# Mutating a minibinder against a TACK-group thioredoxin family protein

Target sequence: MRGALEVVLFSKRGCHLCEPVEAEIRSTAIIGTGLTVVDIDEDSVLHDKYWLRIPVVRVEGEDVFEAKMMDQEGEWKNRLAHILGW

Starting binder: NRRRRLRRRLLNFLLKYAYLFTEDEIDFLIEIIEALVNGASKKEIIKLVKEFVEEVGDPFLQKREKHIEDAINEAESPEDIFSVVFKAALSLNQ

The two are predicted to dock like this:
Amino acid sequence: MRGALEVVLFSKRGCHLCEPVEAEIRSTAIIGTGLTVVDIDEDSVLHDKYWLRIPVVRVEGEDVFEAKMMDQEGEWKNRLAHILGW
Amino acid sequence: NRRRRLRRRLLNFLLKYAYLFTEDEIDFLIEIIEALVNGASKKEIIKLVKEFVEEVGDPFLQKREKHIEDAINEAESPEDIFSVVFKAALSLNQ
Repeated sequence: MRGALEVVLFSKRGCHLCEPVEAEIRSTAIIGTGLTVVDIDEDSVLHDKYWLRIPVVRVEGEDVFEAKMMDQEGEWKNRLAHILGW
Repeated sequence: NRRRRLRRRLLNFLLKYAYLFTEDEIDFLIEIIEALVNGASKKEIIKLVKEFVEEVGDPFLQKREKHIEDAINEAESPEDIFSVVFKAALSLNQ
């Protein structure tokens, strides 16, 4: 049971690529999922690591999802659901 | 045809997000797409990026030019190279 899953979305304010990923996580998350949305502009170390990579999803401390450039909406949604076990 | 499929995929992706960019940024991204479709090396792509960074004159992008260069060198496909450049350009507008 994954009811206490800790999920981090690395994002930034106004990130149009990030918005649908956040929405998908919130709309499909199982009860008990802890979603933290991290604004990389608030921390220079995070910015350096992620500014060319966002949106990035971290589950239990491991970066497990990064949208591929050519992914269509259904493709990245299925991949995210698979990775998260949902 | 491999070249035509690559161009179509990259242009379709750009068109989906074109509203986020200035006309000059669109022109630059199209130039990158054409270069990648025509088999440009990472060095050639990096040269185009450096010219764009200088032309735009944005201090934060100029400071991170080396990071963009390194990311291009680490990329494993033309699609990944475009992704790096696309996201660098997108940072100017978000």

All structures and binding outcomes here are computed predictions, with no affinity measurements behind them.

## Step 1

Q: What happens when the binder mutates tyrosine 17 to phenylalanine, leucine 61 to tyrosine and lysine 87 to valine?

A: It underperforms in silico, so the starting design remains the parent, the best design so far. In the parent, Tyr17 (helix 1), Leu61 (helix 4) and Lys87 (helix 5) rest against target Leu17, Trp51 and Leu52, respectively. The variant has no reliable pose to explain the loss.

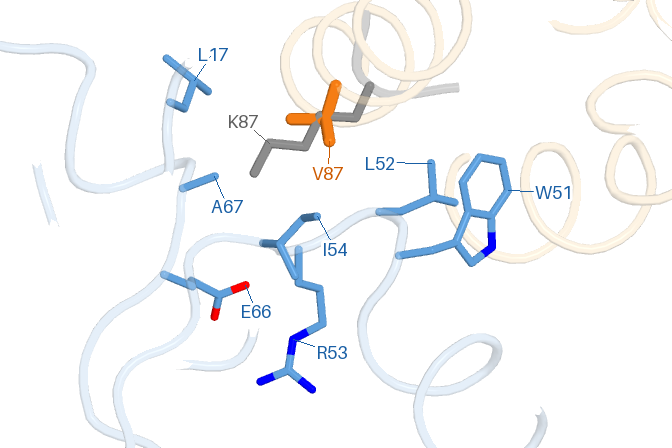
Lysine 87 to valine near target Trp51 and Leu52, with the old side chain gray, the new one orange and target residues blue. The close-ups each come from a single predicted structure, whose polar contacts are dashed; only those that persist from model to model count as bonds in the text.

## Step 2

Q: What about tyrosine 19 to histidine, aspartate 80 to glutamate and serine 83 to phenylalanine?

A: The result is a predicted gain, and this becomes the parent. On helix 5, Ser83 reached only target Met69, whereas Phe83 also covers Leu17 and Lys68. Binder Lys87 gains a hydrogen bond to the target's Leu52 backbone. With His19 and Glu80 making no steady contact, the ring's added nonpolar surface is the likeliest cause, though it is not tested alone.

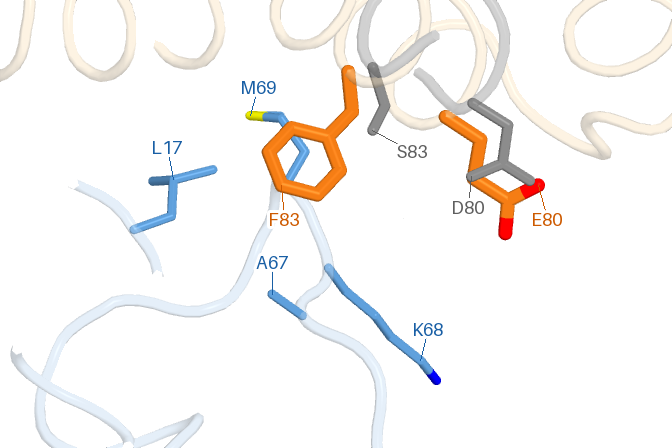
Serine 83 to phenylalanine and aspartate 80 to glutamate near target Leu17, Lys68 and Met69.

## Step 3

Q: How do alanine 71 to lysine, glutamate 79 to serine and valine 84 to threonine fare?

A: Predicted affinity falls sharply, and the parent stays. Binder Ala71 and Val84 grazed target Leu52, while Glu79 lay against Met69. Charge and polarity may be unwelcome beside that leucine, but the variant's placement is too uncertain to tell.

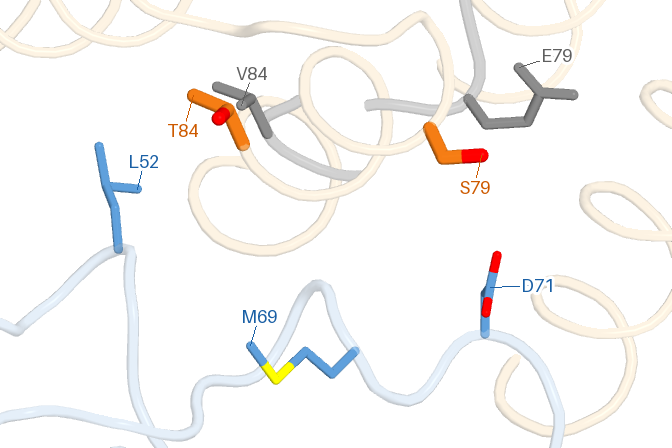
Glutamate 79 to serine and valine 84 to threonine near target Leu52 and Met69.

## Step 4

Q: What follows from leucine 15 to glutamate, histidine 67 to glutamine and glutamate 79 to serine?

A: This variant is predicted to bind much more tightly and becomes the parent. On helix 4, Gln67 keeps histidine's packing and hydrogen bond with target Trp51, and its flexible amide adds a bond to the Asp48 backbone. Ser79 only brushes target Lys68 and Met69, and position 15 still has no steady contact. Elsewhere, binder Arg9 forms a salt bridge with target Asp71, and Phe13 gains packing on Met70 and Asp71. No single mutation can take the credit.

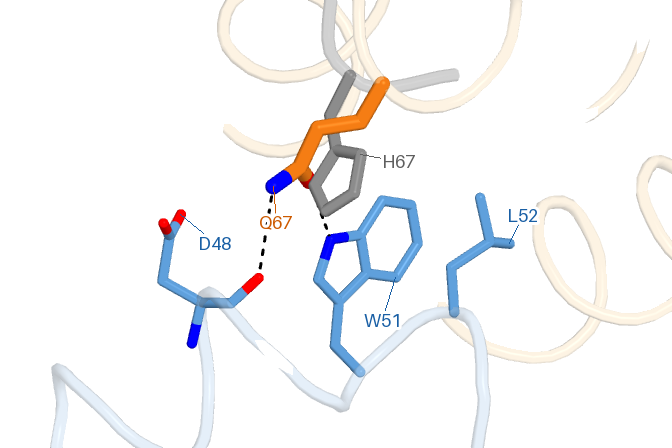
Histidine 67 to glutamine near target Asp48 and Trp51.

## Step 5

Q: What do arginine 9 to lysine, leucine 10 to tyrosine and glutamate 80 to isoleucine do?

A: They bring a large predicted loss and are dropped. Lys9 keeps the charge but loses the salt bridge to target Asp71, perhaps for lack of reach. Ile80 gives up the bridge that the parent's Glu80 now makes with target Lys68. Tyr10 packs on target Met69 more fully than leucine did, apparently too little compensation.

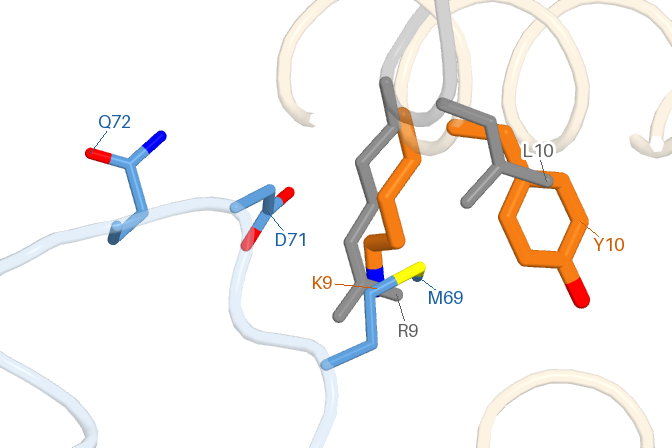
Arginine 9 to lysine and leucine 10 to tyrosine near target Met69 and Asp71.

## Step 6

Q: What is the effect of arginine 9 to tyrosine, leucine 20 to tyrosine and phenylalanine 60 to tyrosine?

A: The variant badly underperforms in silico and is set aside. Tyr20 and Tyr60 retain their packing and add hydrogen bonds to target His16 and His47, respectively. However, neutral Tyr9 cannot form the salt bridge to target Asp71, and binder Gln67 loses its bond to the Asp48 backbone. New hydrogen bonds evidently do not guarantee a predicted gain.

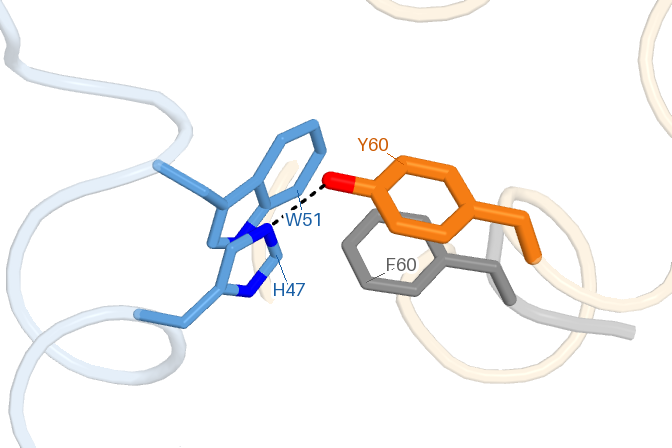
Phenylalanine 60 to tyrosine near target His47 and Trp51.

## Step 7

Q: How does the binder respond to phenylalanine 13 to tyrosine, phenylalanine 60 to isoleucine and lysine 87 to leucine?

A: It is predicted to bind far more weakly, so the parent stands. Phe13 covered target Met69, Met70 and Asp71, and Phe60 covered His47 and Trp51. Lys87 lay along target Leu17 and Leu52, making a backbone hydrogen bond that leucine's side chain cannot supply. Without a dependable pose, the cause stays open.

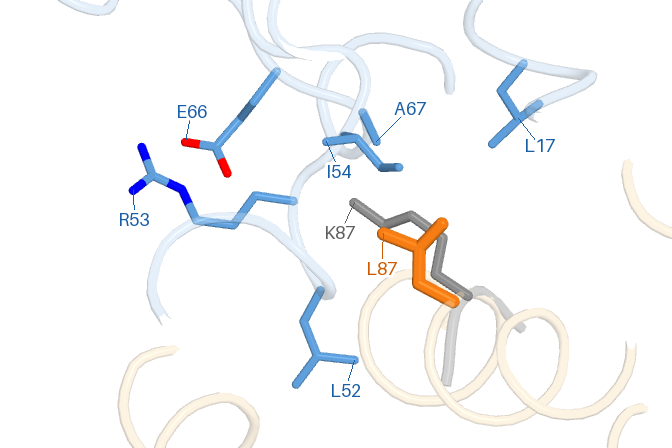
Lysine 87 to leucine near target Leu17 and Leu52.

## Step 8

Q: What comes of glutamate 25 to glutamine, aspartate 27 to glutamate and phenylalanine 83 to serine?

A: Predicted affinity falls steeply, and none is kept. Positions 25 and 27, on helix 2, have no steady target contact before or after. Phe83 spanned target Leu17 and Ala67 through Met70, but little Ser83 reaches only Met69. Emptying this largely nonpolar patch is the probable cause, consistent with step 2.

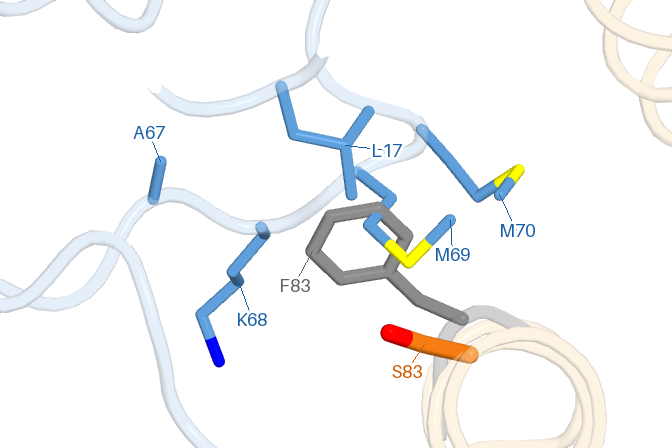
Phenylalanine 83 to serine near target Leu17 and Ala67 through Met70.

## Step 9

Q: Where do leucine 61 to valine, arginine 64 to histidine and glutamate 74 to aspartate lead?

A: They lead to a large predicted loss, leaving the parent in place. The shorter Val61 no longer reaches target Trp51. His64 still packs on that ring, but replaces arginine's salt bridge to target Asp48 with a hydrogen bond. Both changes plausibly loosen helix 4's hold, while position 74 makes no steady contact either way.

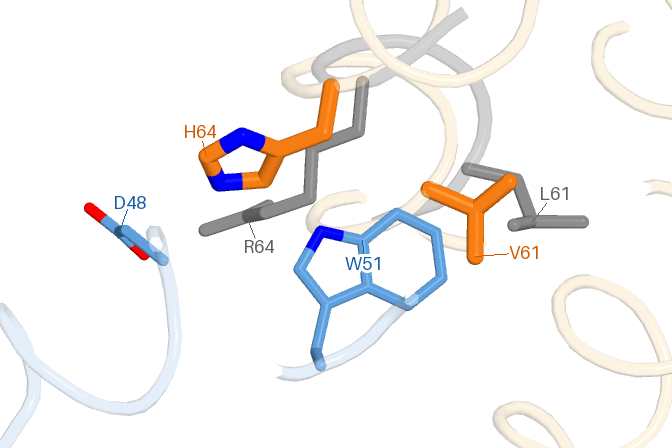
Arginine 64 to histidine and leucine 61 to valine near target Asp48 and Trp51.

## Step 10

Q: What about phenylalanine 13 to tryptophan, phenylalanine 60 to tyrosine and arginine 64 to histidine?

A: The parent far outperforms this variant in silico and is retained. Bulkier Trp13 picks up target Leu17 but leaves Asp71, and Tyr60 again hydrogen-bonds to target His47. His64 forms no salt bridge with target Asp48, and binder Arg9 loses its bridge to Asp71. The missing charge pairs may outweigh the additions.

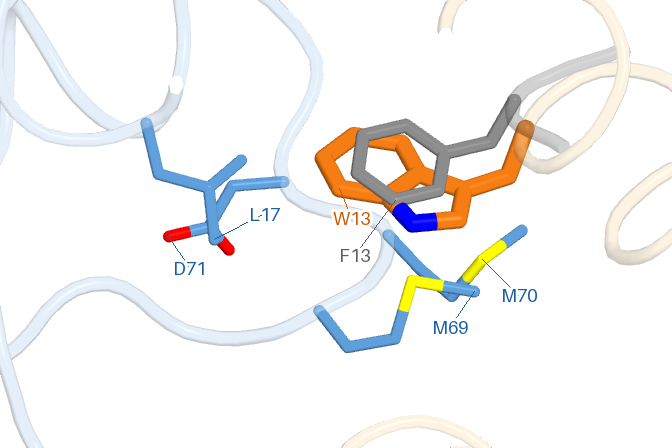
Phenylalanine 13 to tryptophan near target Leu17, Met69, Met70 and Asp71.

## Step 11

Q: What happens with alanine 71 to glycine, glutamate 80 to aspartate and phenylalanine 86 to methionine?

A: Much weaker binding is predicted, and the variant is discarded. Asp80 preserves the salt bridge to target Lys68, which points suspicion elsewhere. Met86 only skims target Leu17, where the phenylalanine ring packed. Gly71 loses alanine's light touch on target Leu52 and may also destabilize helix 4.

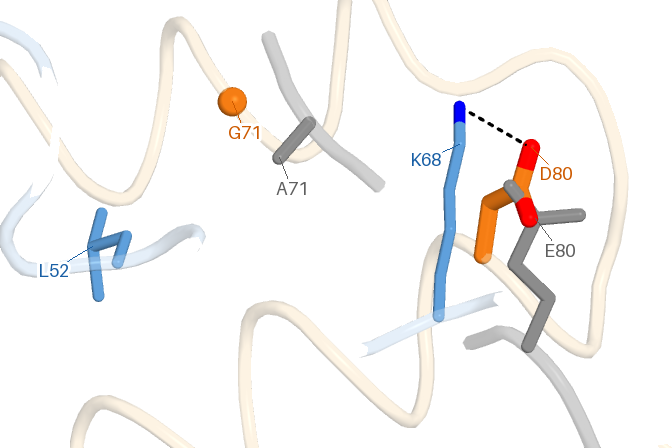
Glutamate 80 to aspartate and alanine 71 to glycine near target Lys68 and Leu52.

## Step 12

Q: How do arginine 9 to tyrosine, arginine 64 to leucine and phenylalanine 86 to tyrosine turn out?

A: The predicted loss is large, so the parent is unchanged. The arginines paired with target Asp71 and Asp48, and neither replacement is charged. Tyr86 adds a hydroxyl to a ring that rested on target Leu17. These are plausible costs, but no trustworthy pose confirms them.

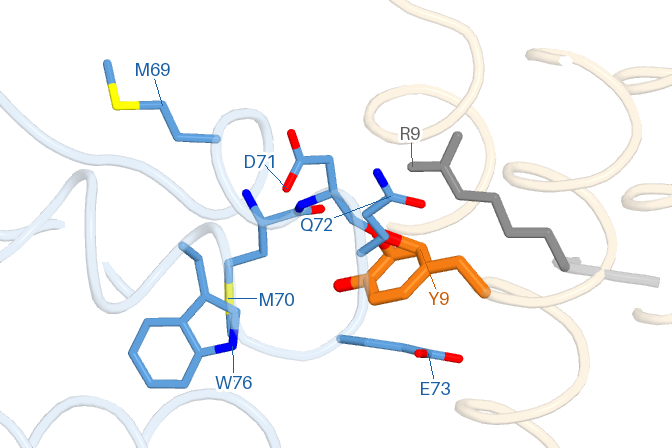
Arginine 9 to tyrosine near target Asp71 and Gln72.

## Step 13

Q: What results from leucine 20 to arginine, valine 84 to leucine and phenylalanine 86 to isoleucine?

A: Predicted affinity falls a long way, and the mutations are dropped. Leu20 packed against target His16, whereas charged Arg20 only grazes it and Gly14. Leu84 improves contact with target Leu52, but Ile86 loses Leu17. As in step 11, position 86 seems to need a ring to cover that leucine.

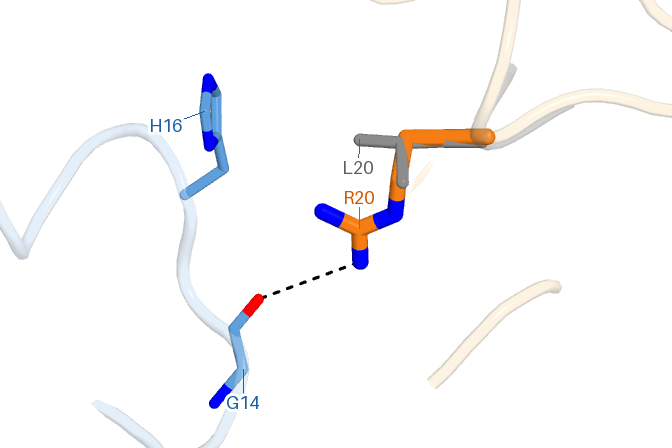
Leucine 20 to arginine near target Gly14 and His16.

## Step 14

Q: How does the binder fare with leucine 10 to phenylalanine, tyrosine 17 to lysine and lysine 87 to tryptophan?

A: It heavily underperforms in silico, and the parent remains. Leu10 lay at the edge of target Met69, Tyr17 covered target His16 and Leu17, and slender Lys87 fitted against target Leu17 and Leu52. A lost ring or added bulk could hurt, though the pose is too doubtful to say.

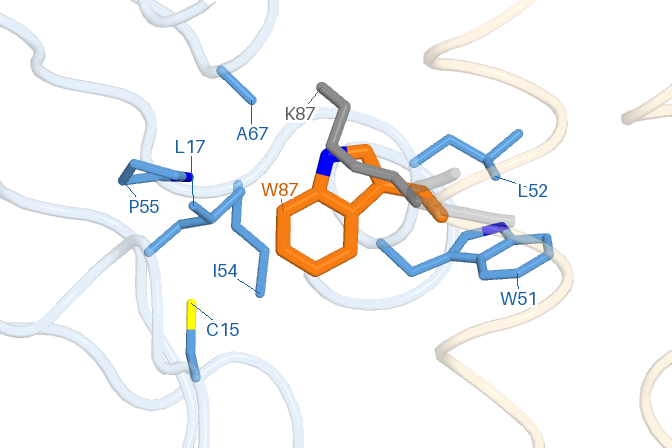
Lysine 87 to tryptophan near target Leu17, Trp51 and Leu52.

## Step 15

Q: What do phenylalanine 60 to glutamate, serine 79 to glutamate and glutamate 80 to aspartate produce?

A: They produce a large predicted loss and are not adopted. Glu60 abandons target His47 and Trp51, suggesting that an acid cannot replace ring packing there. Glu79 settles against target Met69, but Asp80 loses Lys68 this time. Binder Arg9 also loses its bridge to target Asp71.

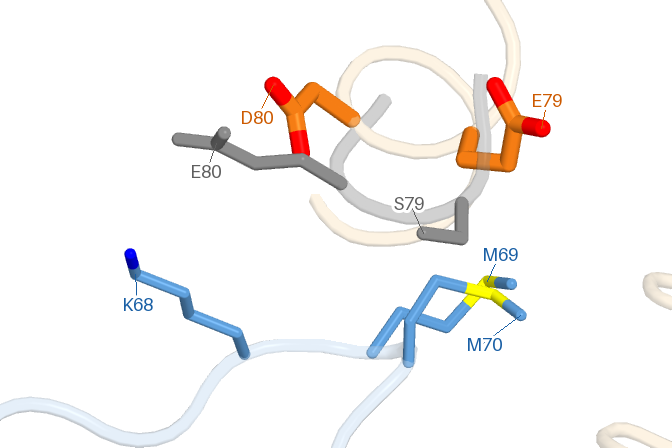
Serine 79 to glutamate and glutamate 80 to aspartate near target Lys68, Met69 and Met70.

## Step 16

Q: What follows from serine 79 to glutamate, glutamate 80 to aspartate and phenylalanine 83 to serine?

A: The binder is predicted to bind much more weakly, so the parent holds. All three restore starting residues on helix 5. Asp80 still pairs with target Lys68 and Glu79 meets Met70, but Ser83 again reaches only Met69. As in step 15, the bridge from binder Arg9 to target Asp71 disappears, hinting that Glu79 disfavors it.

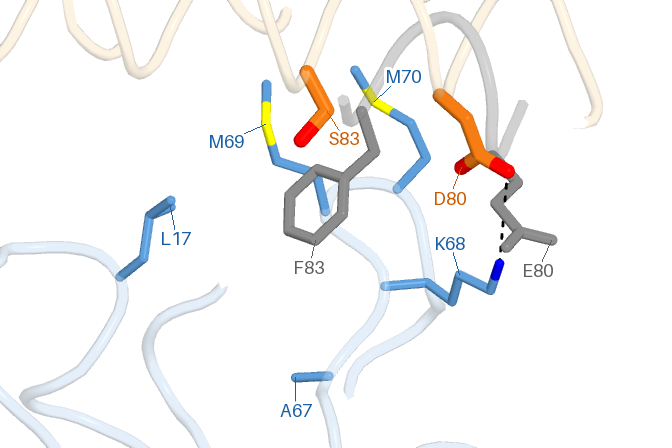
Phenylalanine 83 to serine and glutamate 80 to aspartate near target Leu17 and Lys68 through Met70.

## Step 17

Q: What is the effect of phenylalanine 13 to methionine, arginine 64 to isoleucine and leucine 90 to methionine?

A: Predicted affinity falls sharply, and the variant is passed over. Met13 keeps target Asp71 but loses Met69 and Met70. Ile64 still touches target Trp51 but cannot pair with Asp48, and Met90 shifts from target Leu17 to His16. Binder Leu61 and Ile68 also leave Trp51, suggesting a broadly loosened interface.

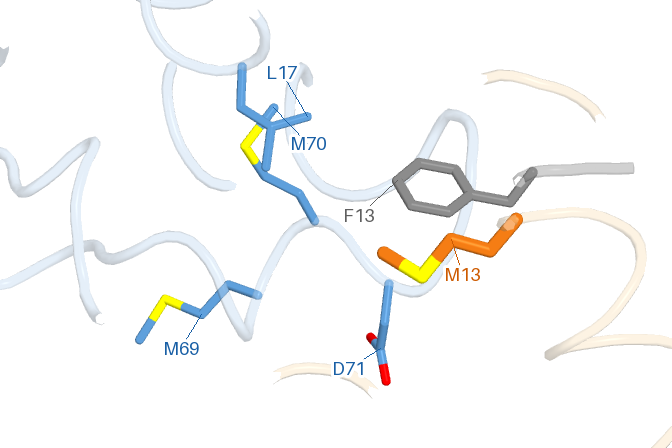
Phenylalanine 13 to methionine near target Met69, Met70 and Asp71.

## Step 18

Q: What about leucine 20 to glutamate, phenylalanine 60 to arginine and lysine 87 to arginine?

A: This set underperforms in silico by a wide margin and is dropped. Glu20 adds a hydrogen bond to target His16. Arg87 keeps the bond to the target's Leu52 backbone but trades Leu17 for Arg53 and Ala67. Arg60 loses target His47 and Trp51, as Glu60 did, so neither charge seems to replace the ring.

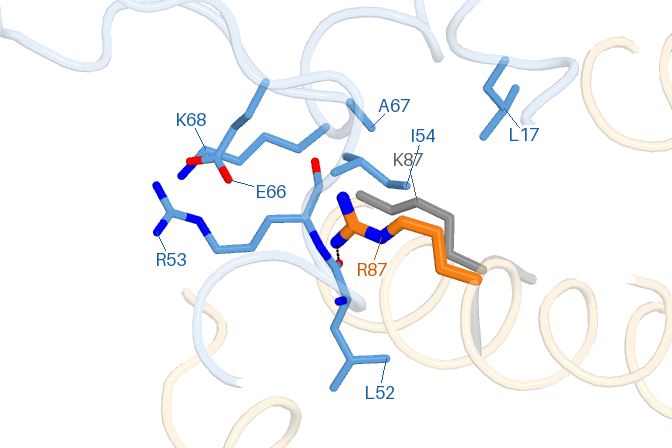
Lysine 87 to arginine near target Leu17, Leu52, Arg53 and Ala67.

## Step 19

Q: What comes of phenylalanine 60 to histidine, arginine 64 to glutamine and isoleucine 68 to aspartate?

A: A large loss is predicted, and the parent stays. All three original side chains packed around target Trp51. Gln64 lacks the charge to pair with target Asp48, and Asp68 would put an acid against Trp51 and Leu52. These explanations are tentative because no convincing pose emerges.

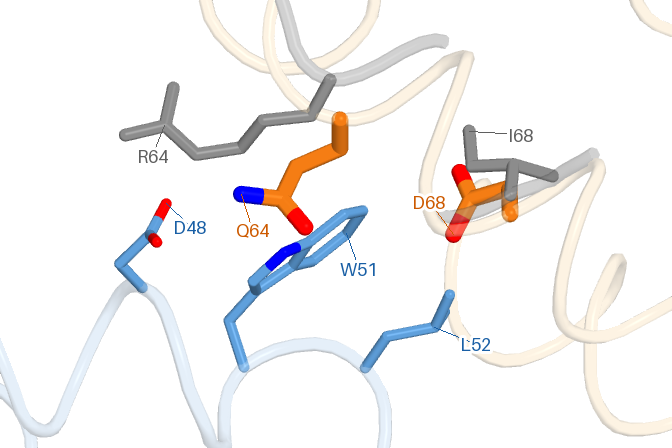
Arginine 64 to glutamine and isoleucine 68 to aspartate near target Asp48, Trp51 and Leu52, overlaid on the parent's pose.

## The final design

The best design comes from step 4 and carries the mutations of steps 2 and 4. It has a confidently modelled interface and far outperforms the start in silico.

Final binder: NRRRRLRRRLLNFLEKYAHLFTEDEIDFLIEIIEALVNGASKKEIIKLVKEFVEEVGDPFLQKREKQIEDAINEAESPSEIFFVVFKAALSLNQ

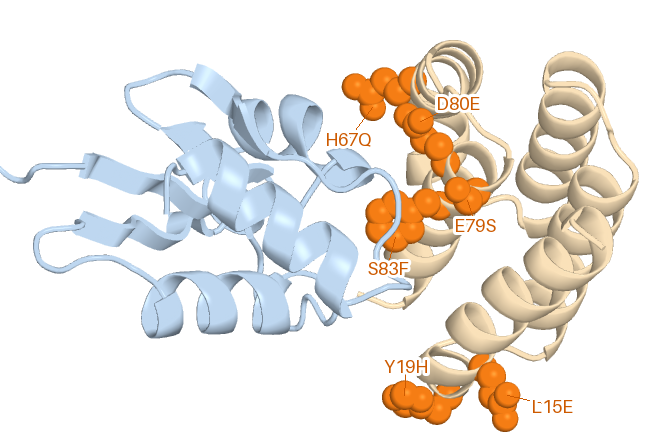
The final complex, with the target pale blue, the binder pale orange and side chains that differ from the start as orange spheres.

## What the target wants

The predictions favor nonpolar packing in two regions. Binder Phe83 spans target Leu17 and the Ala67 to Met70 loop, supported by Phe13, Tyr17, Phe82, Phe86 and Leu90, with Leu20 against target His16. Binder Phe60, Leu61, Ile68 and Ser91 surround target Trp51.

They also favor well-placed polar partners. Binder Arg9, Arg64 and Glu80 pair with target Asp71, Asp48 and Lys68, respectively. Binder Gln67 hydrogen-bonds to target Trp51 and the Asp48 backbone, and Lys87 to the Leu52 backbone.

Since mutations came in groups, individual preferences remain inferences. The predictions suggest avoiding a small residue at binder position 83, loss of the rings at 13, 60 or 86, glutamate at 79, and any trade of a salt bridge for a hydrogen bond or extra bulk.